Engineer: The target is a HEAT repeat domain-containing protein from Pantoea, and the binder is a nanobody; each chain is numbered straight through from its first residue. Every structure and every binding effect discussed here is a computational prediction, not a measurement.
Target sequence: MGSVEDTNENALELIGSITRQILLNSPKVSKEDLINALNKLSRDTDDWYVKAACLRALQMLKNRLH
Starting nanobody sequence: QVQLQESGGGLVQAGGSLRLSCAASGTTLSNKRVGWYRQAPGKEREFVATIAAYNVKVYADSVKGRFTISRDNAKNTVYLQMNSLKPEDTAVYYCAVVVGRRSRSPDDYDYWGQGTQVTVSS

Modelled complex:
Amino acid sequence: MGSVEDTNENALELIGSITRQILLNSPKVSKEDLINALNKLSRDTDDWYVKAACLRALQMLKNRLH
Amino acid sequence: QVQLQESGGGLVQAGGSLRLSCAASGTTLSNKRVGWYRQAPGKEREFVATIAAYNVKVYADSVKGRFTISRDNAKNTVYLQMNSLKPEDTAVYYCAVVVGRRSRSPDDYDYWGQGTQVTVSS
């Protein structure tokens, strides 16, 4: 199992990746857009590591921005 | 047919570096989970590192900070950069890939390579 540091780094990478994906189809990205995309990915993925990164990313977004 | 070929192994002194390659045919590695495992004589195969979709990376505690996994989609290849090598890193290194969708444990892979020997002398 990876460390807490791995999970934090993966969450930040995932947020960046999803931000880029949203910007391909929209002129801006909101916190709500990121949360919705992460929730969808968390439900849809069958990869334990990807799910863990999603959940951590959601935690960061909710805690950082209230 | 899916085939994985490891390369880049060899003999190196402690403190040295090697880069292993895992090249695939019969499937693309883009966004797939690819893992590195190693097995020393008389020991069970152990997890080293994995790269999954969205560049998600996980490392065994014993290699964190010394090894880096990465992916080059243009070459359909995953790499394991191994720095600050120690004699205890001596093993045959295998790469593996998940190609199908299914419920699975972290160590459950569909295809495995033949392995490449890494030997670290003191």

Engineer: The first step is R to M at position 33, in CDR1. What happens?

Analyst: It is strongly disfavored by the calculation, so the starting sequence remains the working design. Before the swap, the binder's R33 forms a salt bridge with the target's D47 and rests against the target's Y49. With M33, the model no longer settles on a dependable placement of the binder. A likely reason is charge: methionine is uncharged and cannot pair with an acidic residue.

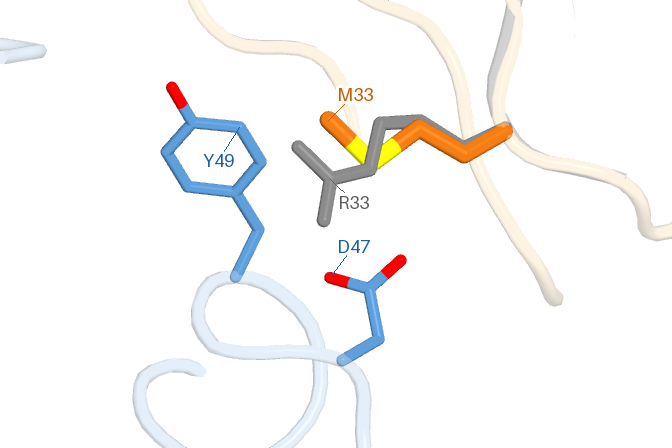
R to M at position 33, with the old side chain in gray, the new one in orange and the target's D47 and Y49 in blue. These views use one predicted model apiece and draw its polar contacts as dashes; the text counts only contacts that most of the models share.

Engineer: Next come two swaps together in CDR2: Y to K at position 54 and N to I at position 55. How does the pair fare?

Analyst: Predicted affinity decreases sharply, and neither swap is kept. In the working design, Y54 lies against the target's L14, L41 and V50, while N55 touches the target's E13. The double variant has no reliable predicted pose, so there are no new contacts to compare. A charged lysine probably suits that greasy trio of target residues poorly, but the two swaps arrive together, and this step cannot say how much each contributes.

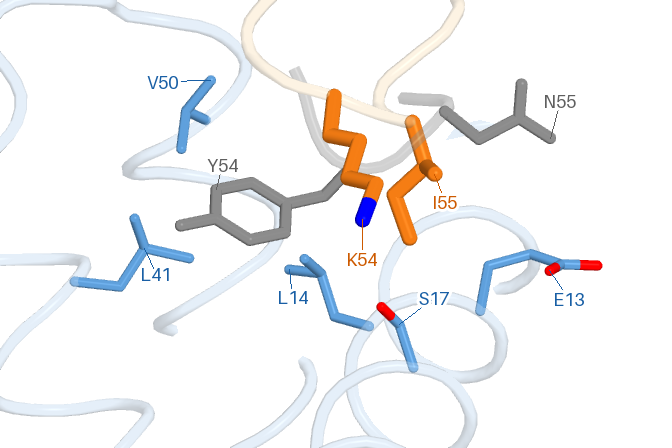
Y to K at position 54 and N to I at position 55, shown with the target's E13, L14, S17, L41 and V50.

Engineer: Now CDR3, with S to P at position 103. Does the calculation see a difference?

Analyst: Essentially none; predicted affinity holds level, and the working design keeps S103. That serine has no lasting contact with the target. P103 only grazes the target's D46 and W48, while P106, further along the same loop, loses its contact with the target's Y49. One weak gain beside one loss may be why the prediction hardly moves.

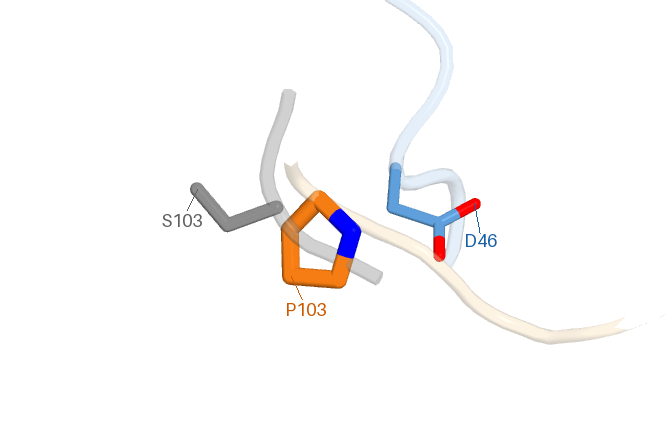
S to P at position 103, near the target's D46.

Engineer: Back in CDR2, what does V to L at position 56 do?

Analyst: This one is favored by the calculation, and L56 enters the working design. V56 touches the target's N10, Y49 and V50. L56 keeps N10 and V50, gives up Y49 and reaches E13 instead. The binder's R101 also loses its salt bridge with the target's D46, so the improvement comes despite a lost charge pair. The larger apolar side chain perhaps fills this part of the interface better.

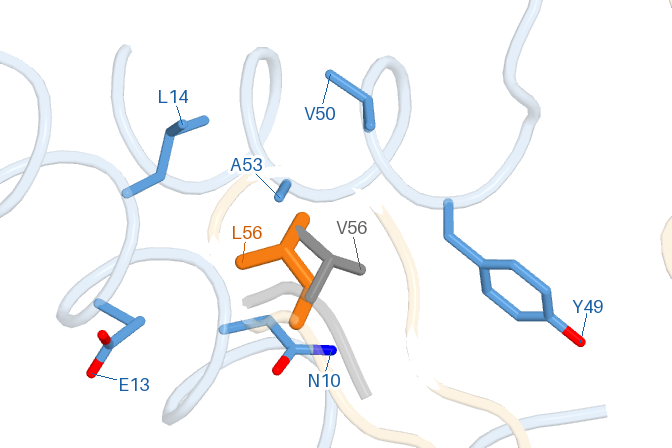
V to L at position 56, with the target's N10, E13, L14, Y49, V50 and A53.

Engineer: With L56 in place, the next step is R to H at position 102, in CDR3. Any effect?

Analyst: Predicted affinity stays about where it was, and R102 remains. The contact here is a hydrogen bond from the binder's backbone at position 102 to the target's D46, and it is present with either residue. Since the backbone does the work, the identity of the side chain plausibly matters little between these two.

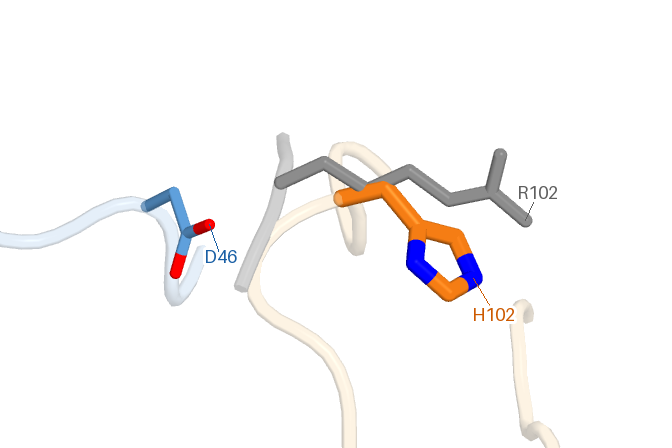
R to H at position 102, beside the target's D46.

Engineer: And V to A at position 58, towards the end of CDR2?

Analyst: Predicted affinity increases, so A58 joins L56 in the working design. V58 rests on the target's Y49. A58 keeps that contact and adds one with the target's D6, while the binder's framework residue F47 now meets the target's M1. It seems that a smaller side chain lets the surroundings fit together more closely, though that is an inference from the contacts gained.

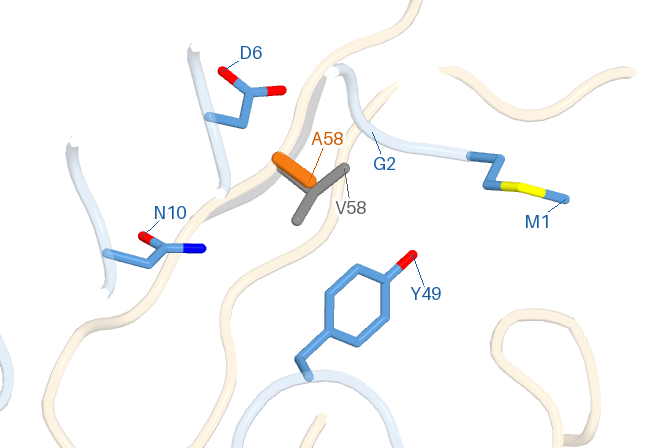
V to A at position 58, with the target's M1, G2, D6, N10 and Y49.

Engineer: The next step goes to CDR1, with N to G at position 31. What does the prediction say?

Analyst: No meaningful change, and N31 stays. Neither the asparagine nor the glycine has a lasting contact with the target. A position this detached from the interface would be expected to have little direct influence, and the result agrees.

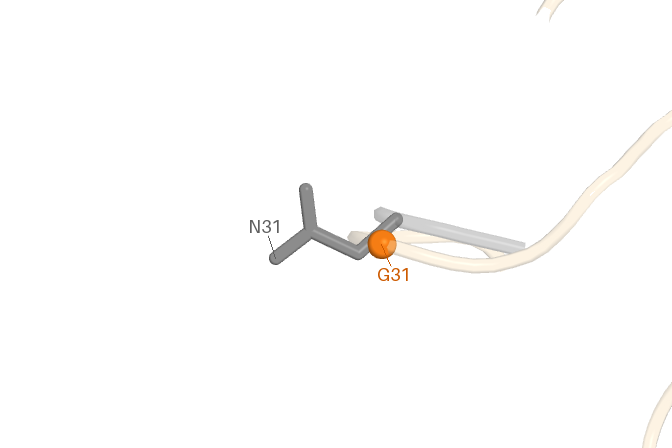
N to G at position 31, where no target residue is close enough to be drawn.

Engineer: Position 56 comes up again, this time L to V, in a working design that also carries A58. Does the residue still matter?

Analyst: It does: the swap is strongly disfavored by the calculation, and L56 stays. V56 keeps the target's N10 and regains Y49, but loses E13 and V50. Nearby, A58 drops its contact with the target's D6. The shorter apolar side chain probably covers less of this surface. That agrees with the earlier gain from V to L, although the contacts do not explain why the loss here is larger than that gain.

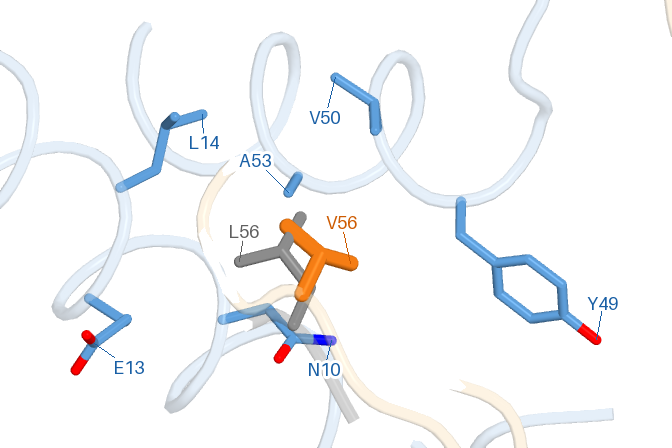
L to V at position 56, with the target's N10, E13, L14, Y49, V50 and A53.

Engineer: What about Y to F at position 54, a swap that removes only a hydroxyl group?

Analyst: The calculation rates the two about equally, and Y54 is retained. Both side chains lie against the same target residues, L14, L41 and V50. The aromatic ring is common to both, so it probably supplies most of what this apolar patch uses, with the hydroxyl adding little.

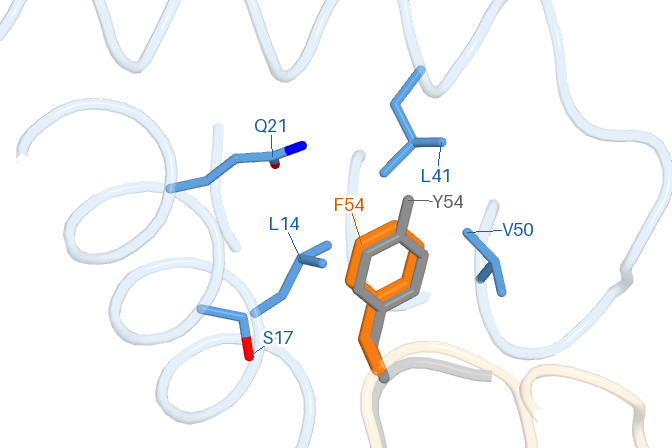
Y to F at position 54, with the target's L14, S17, Q21, L41 and V50.

Engineer: In CDR3, the next step is P to I at position 106. How does it come out?

Analyst: Predicted affinity falls steeply, and P106 stays. On paper the new residue makes more contact: P106 touches the target's W48 and Y49, and I106 touches both and M1 as well. The binder's K57 even gains a backbone hydrogen bond to the target's Y49. Around it, though, R33 and T50 both lose their contacts with Y49, and A58 loses D6. The bulkier isoleucine may disturb its neighbors more than its own contact repays.

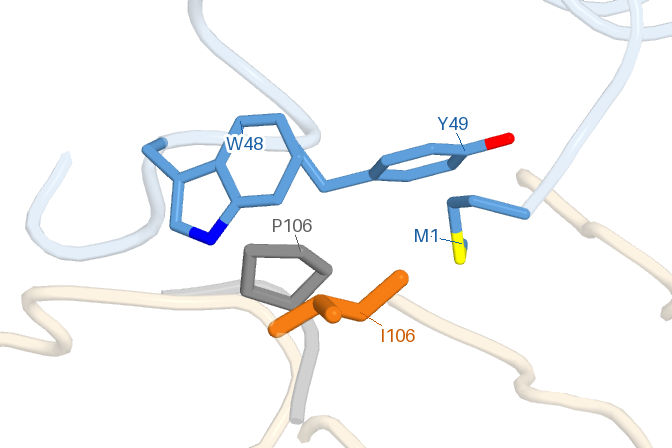
P to I at position 106, with the target's M1, W48 and Y49.

Engineer: Position 54 once more, now Y to P. Does proline serve there?

Analyst: No, it is strongly disfavored by the calculation, and Y54 remains. Of the three target residues the tyrosine touches, P54 keeps only L14; contact with L41 and V50 is gone. R33 picks up an extra contact with the target's D47, which does not rescue the prediction. Proline is smaller and has no aromatic ring, so it likely leaves much of the apolar patch uncovered.

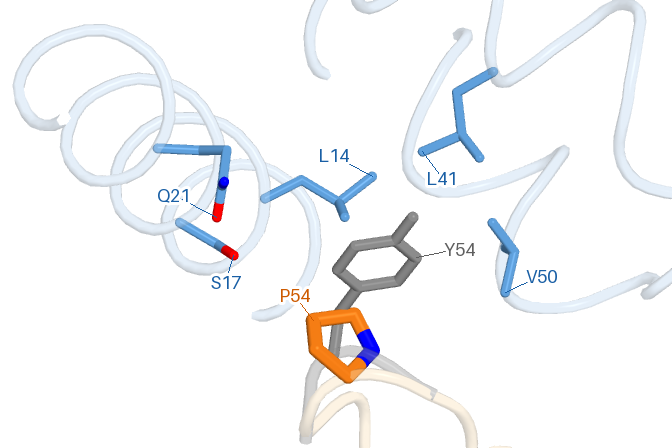
Y to P at position 54, with the target's L14, S17, Q21, L41 and V50.

Engineer: And T to F at position 50, at the start of CDR2?

Analyst: Predicted affinity drops by a large margin, so T50 stays. T50 rests on the target's Y49; F50 does too, and adds M1. L56 also gains contact with Y49, and K57 gains a backbone hydrogen bond to it. Against that, R33 loses Y49, A58 loses D6, and Y59 loses its backbone hydrogen bond to D6. Phenylalanine is much larger than threonine, and its bulk is a plausible cause of this reshuffling.

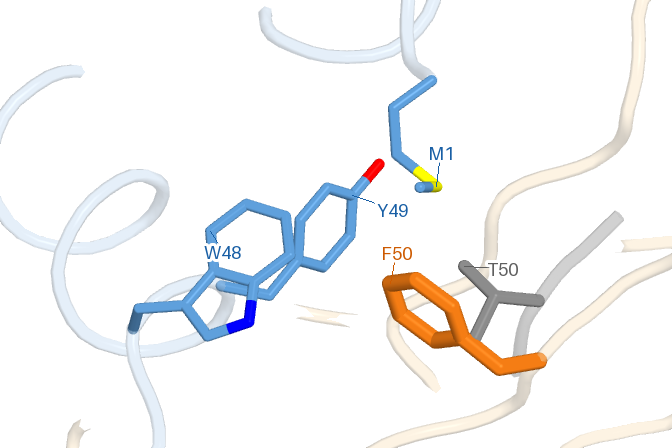
T to F at position 50, with the target's M1, W48 and Y49.

Engineer: The next step returns to position 103 in CDR3, with S to R. Does a positive charge near D46 help?

Analyst: The prediction shows no real benefit or harm, and S103 is kept. Serine and arginine alike make only marginal contact with the target's D46. Opposite charges could attract here, but no salt bridge forms in the model, which may be why the added charge brings nothing.

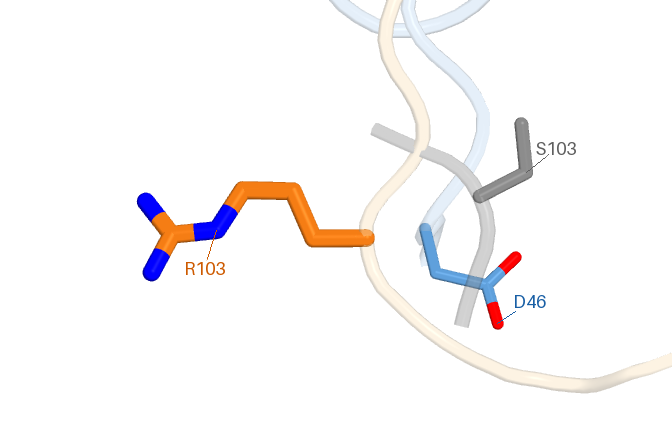
S to R at position 103, near the target's D46, with the old binder laid onto the new pose.

Engineer: Position 33 again, now R to D. What does reversing the charge do?

Analyst: It is heavily disfavored by the calculation, and R33 stays. The arginine's salt bridge with the target's D47 and its contact with Y49 both disappear. D33 pairs with the target's R20 instead, and the whole binder sits differently on the target. An aspartate facing D47 would put two negative charges together, which probably makes the original placement unfavorable.

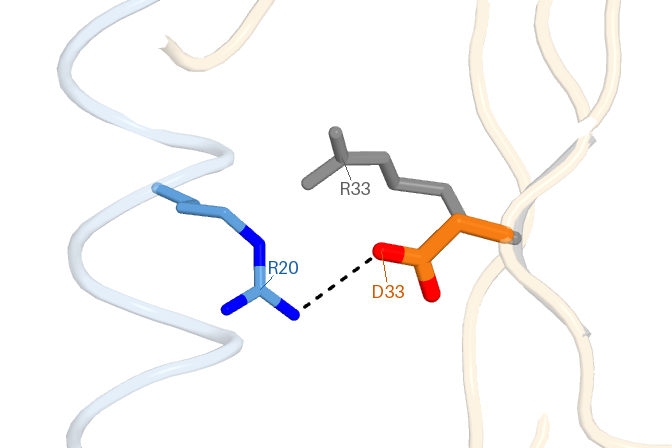
R to D at position 33, with the target's R20 and the old binder laid onto the new pose.

Engineer: Two CDR3 swaps come together next: S to P at position 103 and S to G at position 105. The working design still has L56 and A58. How does the pair do?

Analyst: Predicted affinity increases, and both P103 and G105 are carried forward. Their own contacts hardly change: position 103 still skims the target's D46, and position 105 still skims W48. The differences are at other binder residues. R33 adds a packing contact with the target's D47, and R104 gains a backbone-to-backbone hydrogen bond with W48. Proline and glycine both alter how a backbone can bend, so a reshaped loop is a possible reason. S to P at 103 alone makes no difference in the starting design, but S to G at 105 is never tested alone, so the credit stays with the pair.

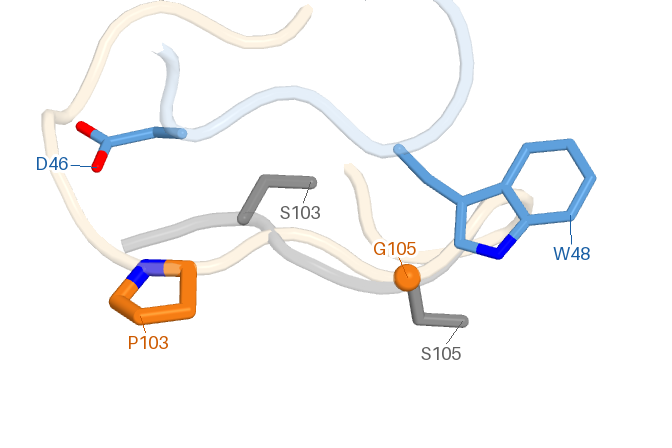
S to P at position 103 and S to G at position 105, with the target's D46 and W48 and the old binder laid onto the new pose.

Engineer: With those two in place, what does R to P at position 102 do?

Analyst: It is disfavored by the calculation, plainly though not as severely as some swaps, and R102 stays. The backbone hydrogen bond from position 102 to the target's D46 is replaced by simple contact between P102 and D46. P103 also moves against D46. Meanwhile R101 loses its salt bridge with D46, R104 loses a backbone-to-backbone hydrogen bond with D46, and R33 loses its packing on D47. Proline's backbone has less capacity for hydrogen bonding than arginine's or histidine's, which may explain why histidine is tolerated here and proline is not.

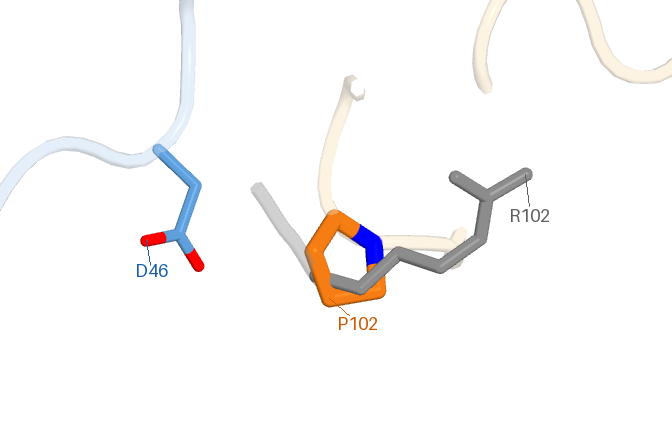
R to P at position 102, beside the target's D46.

Engineer: Next is another pair: R to G at position 33 in CDR1, and R to S at position 104 in CDR3. What is the result?

Analyst: Predicted affinity decreases greatly, and neither swap is kept. R33's salt bridge with the target's D47 and its contact with Y49 are lost, leaving G33 with only a slight touch on D47. S104 has no lasting contact, where R104 has backbone-to-backbone hydrogen bonds with D46 and W48. R101's salt bridge and R102's backbone hydrogen bond, both with D46, vanish as well, and R102 ends up near the target's K51, positive beside positive. Glycine offers no charge for D47, which fits the other results at position 33, but the share due to position 104 is unknown.

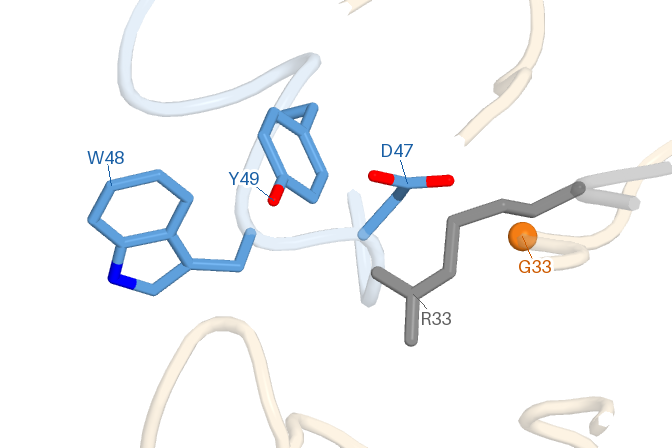
R to G at position 33, with the target's D47, W48 and Y49.

Engineer: And the CDR2 pair N to V at position 55 with L to D at position 56?

Analyst: This pair is strongly disfavored by the calculation, and the working design is unchanged. L56 contacts the target's N10, E13 and V50, while N55 makes only slight contact with E13. With both swaps, the model gives no trustworthy placement. D56 would bring a negative charge close to E13 and V50, an acidic residue and an apolar one, so it is a likely contributor. The step does not separate it from V55.

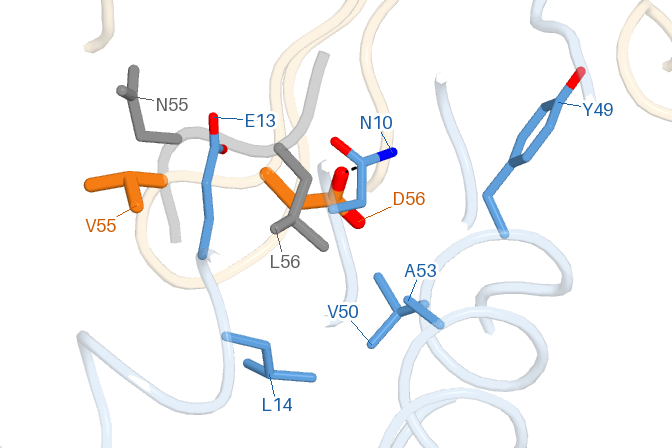
N to V at position 55 and L to D at position 56, with the target's N10, E13, L14, Y49, V50 and A53.

Engineer: Where does the working design end up?

Analyst: That was the last step, and the best design overall is the one with P103 and G105 added to L56 and A58. Its predicted affinity is much higher than that of the starting nanobody, and its modelled interface is well defined.
Final nanobody sequence: QVQLQESGGGLVQAGGSLRLSCAASGTTLSNKRVGWYRQAPGKEREFVATIAAYNLKAYADSVKGRFTISRDNAKNTVYLQMNSLKPEDTAVYYCAVVVGRRPRGPDDYDYWGQGTQVTVSS

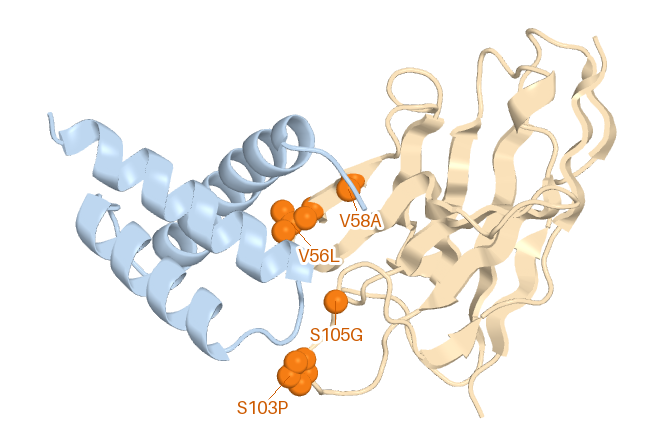
The whole final complex, with the target in pale blue, the binder in pale orange and the side chains that differ from the start as orange spheres.

Engineer: So what does this target want from a binder?

Analyst: The predictions favor a positive charge at position 33, facing the target's D47 beside Y49. M and D each fare far worse there, as does G when paired with the swap at 104. Position 54 calls for an aromatic side chain against L14, L41 and V50: Y and F are equivalent, P is poor, and K does badly in a pair. Close by, position 56 favors L over V in both directions tested; D there fails only in company with V55, so its own cost is unproven.

Size matters near Y49. The calculation favors A over V at position 58, T over F at position 50 and P over I at position 106. Both of the larger residues F50 and I106 gain contact with M1 and still lose out, so more contact at one position is no guarantee of a better prediction.

In CDR3, the backbone at position 102 should stay free to hydrogen bond with D46: R and H both allow it, and P does not. P103 with G105 is favored as a pair, while position 103 alone tolerates S, P or R in the backgrounds tested. Position 31 looks free to vary, at least to G.

Some roles are seen but not tested. R101 and K64 form salt bridges with the target's D46 and D6, and the backbones of K57 and Y59 hydrogen bond to N10 and D6, so keeping them is the cautious choice. Position 55 is unresolved, because I and V are tried only alongside other swaps. Overall, the predictions favor positive charge towards the target's acidic residues, an aromatic and a leucine on its apolar patch, and compact residues around Y49. They advise against negative charge at position 33 and added bulk at positions 50 and 106.